A minibinder against a Micromonosporaceae peptidoglycan binding-like domain-containing protein

Target sequence: MFRRLLRLGLTALLTVTTVGGAVAISSPAQAALPHCNGAGVYTSTWSGARGATAWIPAYVSSTINFNCLLIRGDHSSGVGELQRTLTGIYSRYLGPNGVDNDFGGYTQSALRSVQADIGISADGEYGPQTRDNLCWRWTGSDNSCIWLNNNH

Starting binder, 70 residues: DKELFKLIEENEPAARDDPEALKIIAEYQSDLKEVNATAGGATLERELKKVPKKAKKKFKKWLKKYNAQQ

Predicted structure:
Amino acid sequence: MFRRLLRLGLTALLTVTTVGGAVAISSPAQAALPHCNGAGVYTSTWSGARGATAWIPAYVSSTINFNCLLIRGDHSSGVGELQRTLTGIYSRYLGPNGVDNDFGGYTQSALRSVQADIGISADGEYGPQTRDNLCWRWTGSDNSCIWLNNNH
Amino acid sequence: DKELFKLIEENEPAARDDPEALKIIAEYQSDLKEVNATAGGATLERELKKVPKKAKKKFKKWLKKYNAQQ
């Protein structure tokens, strides 16, 4: 009779069908991003430093995914990479424990402060927008930094 | 691969700014991306095993050389 309440992934060609919160989305878009659990080596496409590398937060599984989130309450070496950037490049105080892999109140406040200074949404949460707008330490340098691409 | 990720993490201070180690890691990440973009089915399964195995061998060889120089 009815094919009701099927949730579909999004496709470019399909509309959302919903009943009371059931959503039929068949577009390939919008899975929730995973939380970063580690770090990886990003090779920059920024015109100012083509081919330079930086360590940045990543979700490490059977692949390496740099589209990942860090928020208050997270604990990982991905938080540690964010913290190194906040204090090493942007000179923010991270509290008495410094780089501790724990996304606490000091890290949230430091991130929010940097986001405001660089002119993006200052929500204190790390994601792809913040990733692309932070300047990350150039591997092998003391304190030179690079952008990951030209979208900053 | 959990085992390769763990090996890199355990040796991160040594590898973090070493040009040879960084090249090994970047090549691994690039090979993994290529396999996921182009392979399917049983071929994908085989290649997803081979790529980390190759990278782990290279990383262990680099680590032996690094340790011998310390």

The site combines target strands (N37 to V41, T43, T53, W55), helical residues S77, E81 and R84, and loops around V60 to F66 and R137 to G140. The binder initially meets it with its first two helices and the loop between them. The structures are modeled, so every binding effect here is a prediction, not a measurement. Each variant is built on the incumbent, the best design so far.

We begin with F5L and R16K in helix 1. Binder F5 rests against target G38 and V60, while binder R16 lies against W55, shares a backbone hydrogen bond with it, and forms a salt bridge with E81 near the positive R84 and R137. The predicted interaction is greatly weakened. No reliable binding arrangement emerges, and neither substitution can be blamed alone.

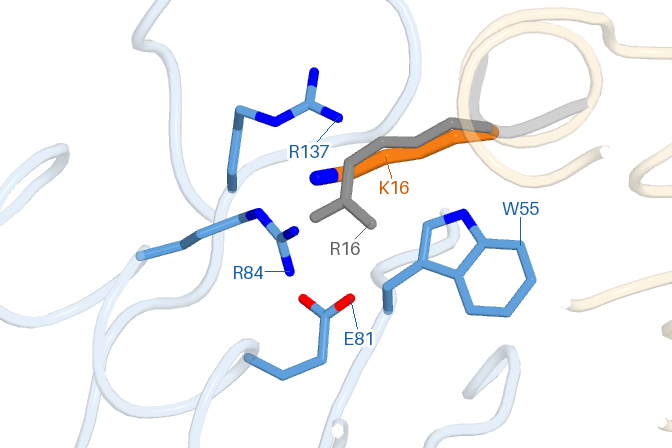
R16K overlaid on the earlier pose near W55, E81, R84 and R137, with the old side chain gray, the new one orange and target residues blue. In every panel, a dashed line is a polar contact in that particular model; the description keeps to bonds found in a majority of the models.

E12D shortens a helix 1 acid that sits near the target's like-charged E81. The predicted affinity falls. D12 holds no consistent contact and the binder repositions, bringing its D17 against target T139 and its N36 into a hydrogen bond with the S62 backbone. Withdrawing the charge is apparently not enough, and reach may matter here.

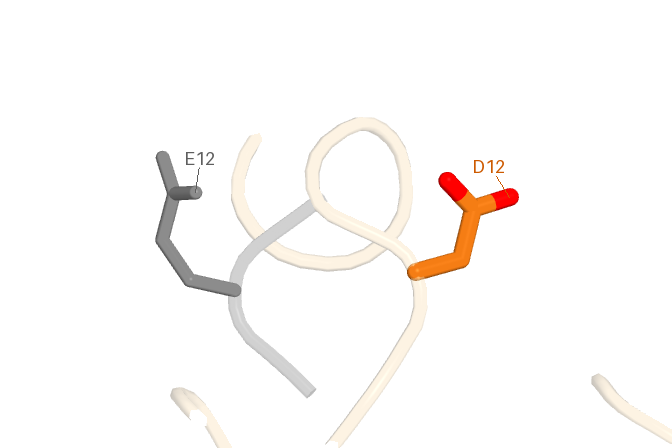
E12D, with the old binder overlaid on the new pose and no target residue close enough to draw.

Q29F replaces a helix 2 glutamine that hydrogen-bonds to the backbone of target V41 and touches V41 and I64. The complex is predicted to bind far less tightly than the incumbent's, and cannot be modeled with confidence. Phenylalanine offers the backbone no side-chain hydrogen bond, and its ring may not fit.

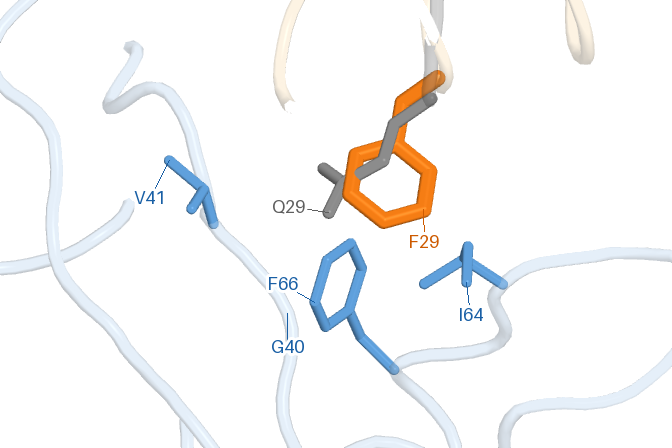
Q29F overlaid on the earlier pose beside target G40, V41, I64 and F66.

F5G and E9Q remove the binder's ring from target G38 and V60 and neutralize the glutamate that hydrogen-bonds to S77. The modeled interaction is much weaker, with no dependable placement. Glycine loses nonpolar surface and tends to loosen a helix, but E9Q may contribute too.

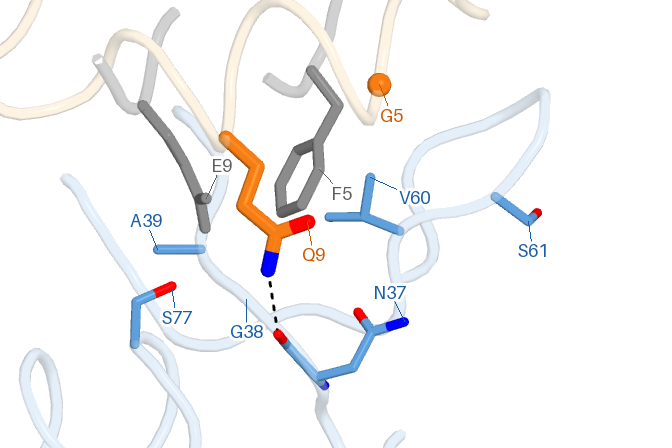
E9Q and F5G with target N37, G38, A39, V60, S61 and S77.

F5V alters the same ring, together with P19E, at a helix 2 proline with no lasting target contact. The predicted affinity falls sharply, and the binder again finds no convincing position. Leucine, glycine and valine all being smaller, I suspect the site needs the bulk of F5, though each came with a second substitution.

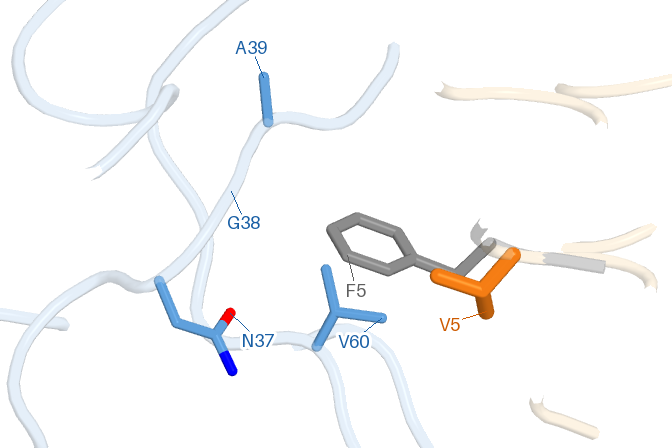
F5V overlaid on the earlier pose near target N37, G38, A39 and V60.

L32R puts a charge in helix 2 where leucine leans on target T63. This complex is predicted to be much looser than the incumbent's. The binder moves, and R32 touches target S62 and I64 and hydrogen-bonds to the S61 and S62 backbones. Those bonds may not repay the loss of the nonpolar fit at T63.

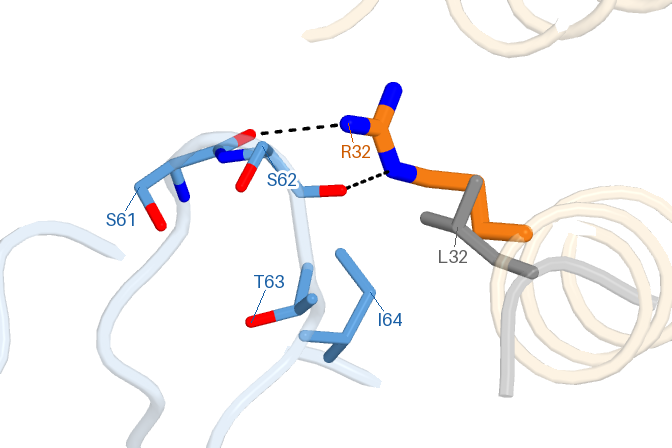
L32R beside target S61, S62, T63 and I64.

I8M changes a helix 1 residue that grazes target W55, and R16V removes the arginine that engages W55 and E81. The computed interaction is greatly weakened, and no trustworthy arrangement results. Valine cannot form the salt bridge, a plausible cost, although its effect is not separated from that of I8M.

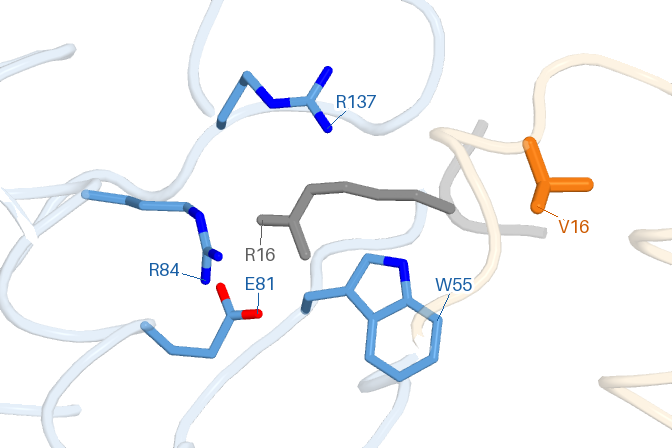
R16V overlaid on the earlier pose with target W55, E81, R84 and R137.

L4I changes a helix 1 residue with no regular target contact, and A26I enlarges a helix 2 alanine that just brushes target T43. The predicted affinity rises, and this variant becomes the incumbent. I4 stays clear, while I26 settles against target V41, which binder Q29 no longer rests on. The binder resettles, with I8 against W55, E12 salt-bridged to R84 and N36 hydrogen-bonded to the S62 backbone. Added nonpolar contact at V41 is the likely benefit, but L4I could share the credit.

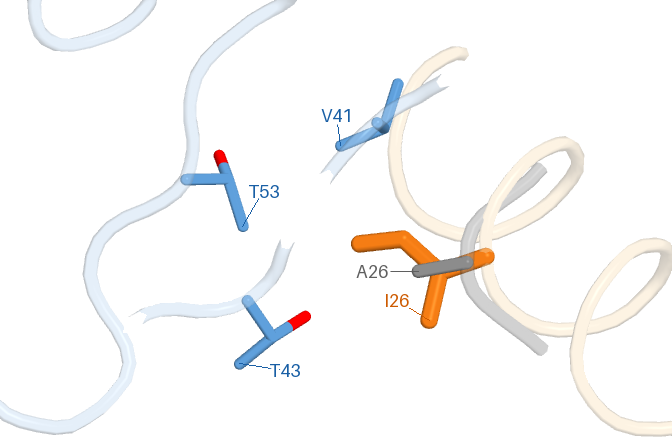
A26I with target V41, T43 and T53.

I8L and L48D change the isoleucine now against target W55 and a helix 3 leucine against S62. The complex is predicted to bind far less tightly. L8 keeps the W55 contact, but D48 leaves the target and binder N36 loses its bond to S62. The aspartate is my stronger suspect, though it is not tested alone.

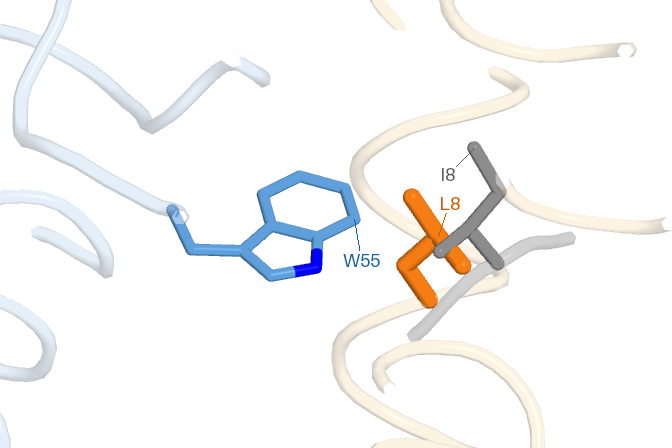
I8L beside target W55.

E12R reverses the charge of the binder residue now paired with target R84. The predicted interaction is strengthened, and the incumbent now carries L4I, A26I and E12R. R12 lies against target W55 and hydrogen-bonds to S77. Binder R16 trades its side-on contact with W55 for R84 and draws away from R137, F5 exchanges I64 for G38, and E9 sits closer against S77. Arginine probably supplies the reach that aspartate lacked, with a flat, positive end well suited to tryptophan.

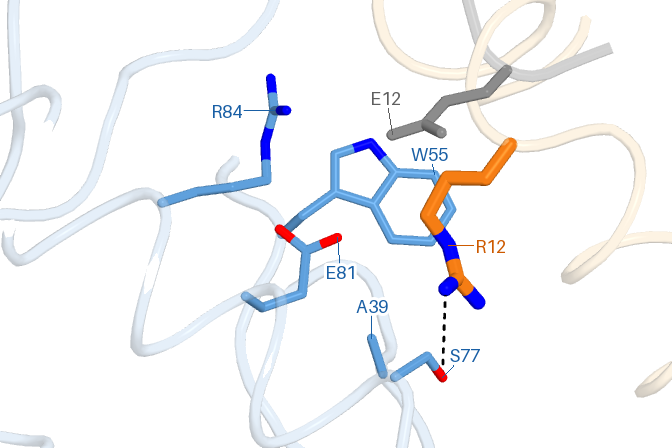
E12R with target A39, W55, S77, E81 and R84.

E9D shortens the binder glutamate that touches and hydrogen-bonds to target S77. The predicted affinity stays about where it was, and the incumbent keeps E9. D9 retains the hydrogen bond without the close packing, suggesting that the bond matters more.

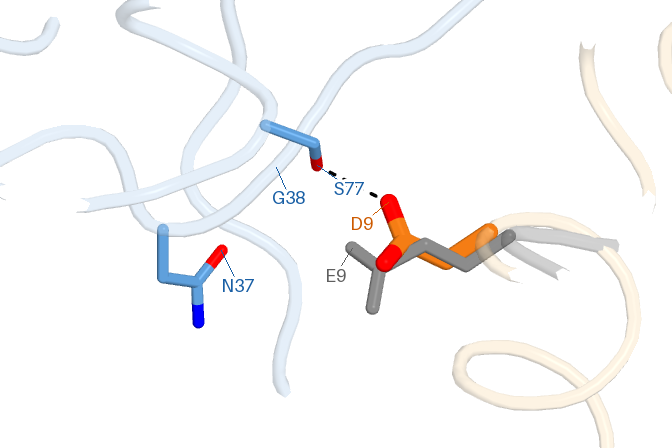
E9D with target N37, G38 and S77.

E9S changes that position again, alongside D17E in the binder's loop, where aspartate forms a salt bridge with target R137, touches G140 and hydrogen-bonds to its backbone. The modeled complex binds far less tightly. S9 loses S77, and E17 leaves its partners for T139, near the negative D142. Binder R12 gains a salt bridge with E81, but this apparently cannot offset losses at both positions.

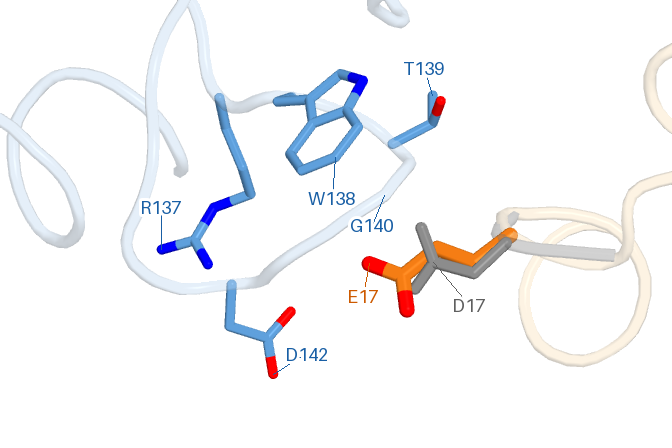
D17E with target R137, W138, T139, G140 and D142.

L32H puts a polar ring in place of the leucine against target T63. The predicted interaction is greatly weakened. H32 touches target S62 and T63 and hydrogen-bonds to the S62 backbone, so the contacts alone do not explain the loss. Partly burying a polar group may be the cost.

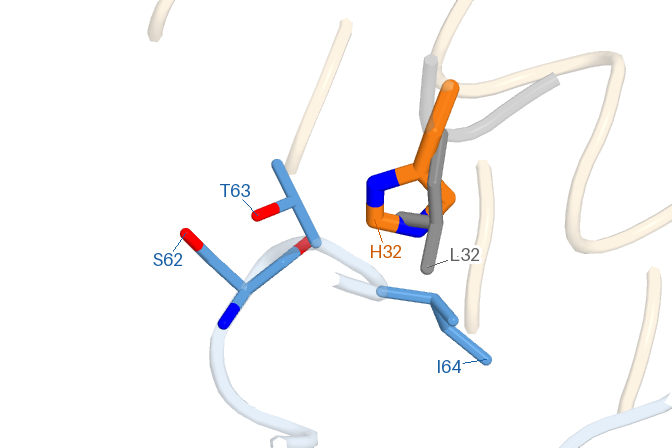
L32H beside target S62, T63 and I64.

R16Q neutralizes the binder arginine paired with target E81, and L22Y enlarges a helix 2 leucine nestled among V41, W55 and T139. The predicted affinity drops steeply. Q16 keeps the backbone bond to W55 and rests against it, but loses the salt bridge, while Y22 retains only T139. Binder L32 gains S62, and R12 gives up S77 to pair with E81, near R84. Either the lost charge or a poorly fitting tyrosine could be responsible.

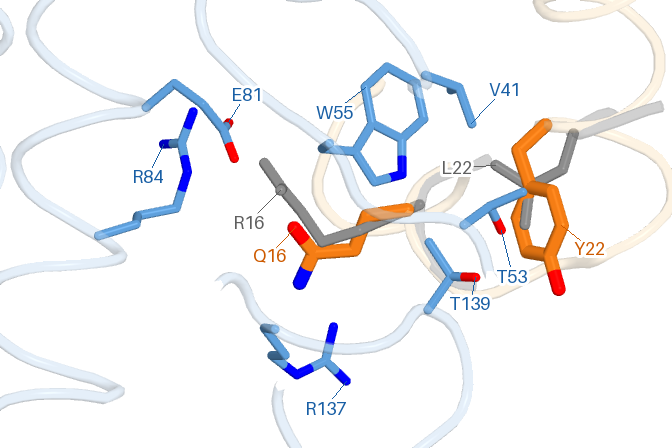
R16Q and L22Y with target V41, T53, W55, E81, R84, R137 and T139.

L32N swaps the leucine at target T63 for an amide of similar size. The complex is predicted to be far weaker than the incumbent's. N32 only skims target S62 and T63, consistent with a need for nonpolar surface here.

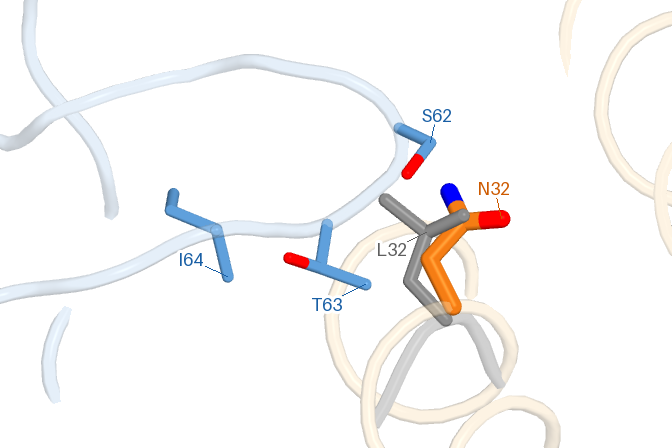
L32N beside target S62, T63 and I64.

Q29M and N36Y replace helix 2 amides that hydrogen-bond to the target backbone at V41 and S62 and touch I64 and T63, respectively. The computed interaction is much weaker, with no credible bound arrangement. Losing these backbone anchors is a likely cause, though their shares are unresolved.

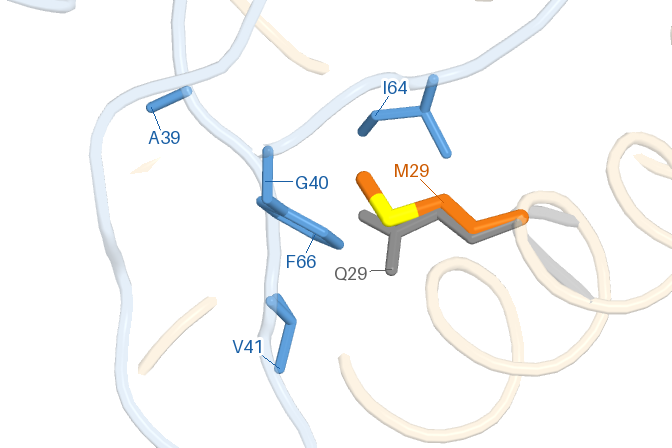
Q29M overlaid on the earlier pose with target A39, G40, V41, I64 and F66.

I8M, where the incumbent only lightly meets target W55, is combined with L32K at the T63 contact. The predicted affinity falls a long way. M8 holds no contact, binder E9 eases away from S77, and K32 touches S62 and T63 and hydrogen-bonds to the S61 backbone. This fits the other polar replacements of L32, though I8M may add to the loss.

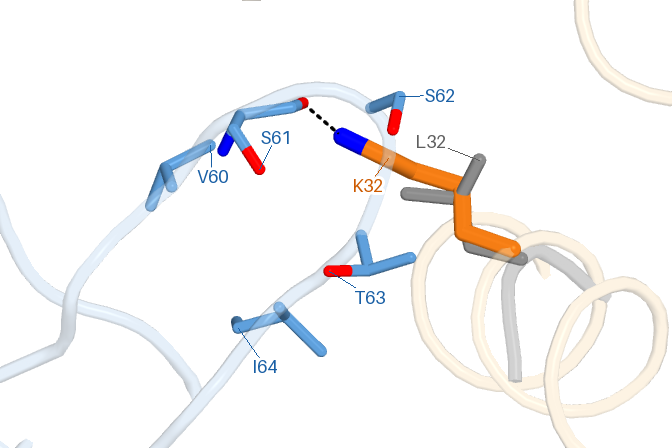
L32K with target V60, S61, S62, T63 and I64.

Q29K puts a charged amine in place of the amide that bonds to the target's V41 backbone and touches I64. The complex is predicted to bind far less tightly, and its geometry is uncertain. Since lysine, phenylalanine and methionine (with N36Y) all fare poorly, the amide itself probably matters.

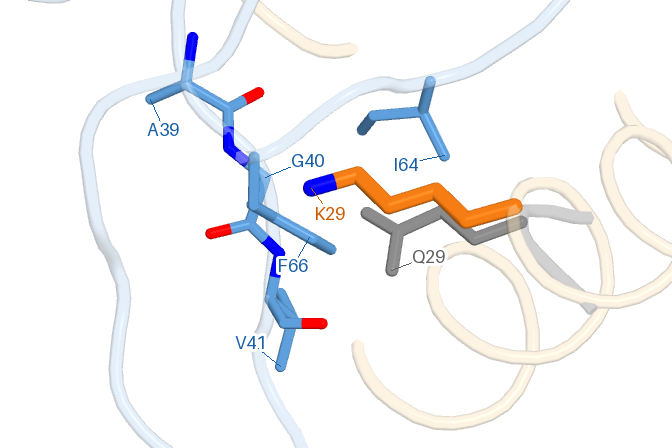
Q29K overlaid on the earlier pose with target A39, G40, V41, I64 and F66.

The best design overall carries L4I, E12R and A26I. It is predicted to bind far better than the start, with a confidently modeled interface.

Final binder: DKEIFKLIEENRPAARDDPEALKIIIEYQSDLKEVNATAGGATLERELKKVPKKAKKKFKKWLKKYNAQQ

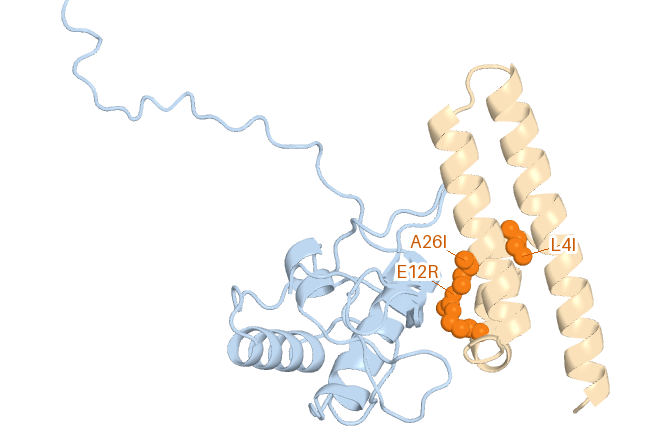
The final complex, with the target pale blue, the binder pale orange and side chains that differ from the start as orange spheres.

For this target, the predictions favor nonpolar binder side chains across the strands: L22 and I25 on V41 and W55, I26 on V41, and F5 on G38 and V60. They favor leucine at binder position 32 against T63, flanked by amides at 29 and 36 that bond to the target backbone, with L48 against S62. On the more charged side, they favor arginine at 12 for W55 and S77, arginine at 16 for E81, aspartate at 17 for R137 and G140, and either acid at 9 for S77.

The clearest things to avoid are polar or charged residues at binder position 32, even when they add hydrogen bonds, replacing Q29, and aspartate at 12. Shrinking F5 or replacing R16, D17, L22, N36 or L48 also looks unfavorable, but that evidence comes only from paired substitutions.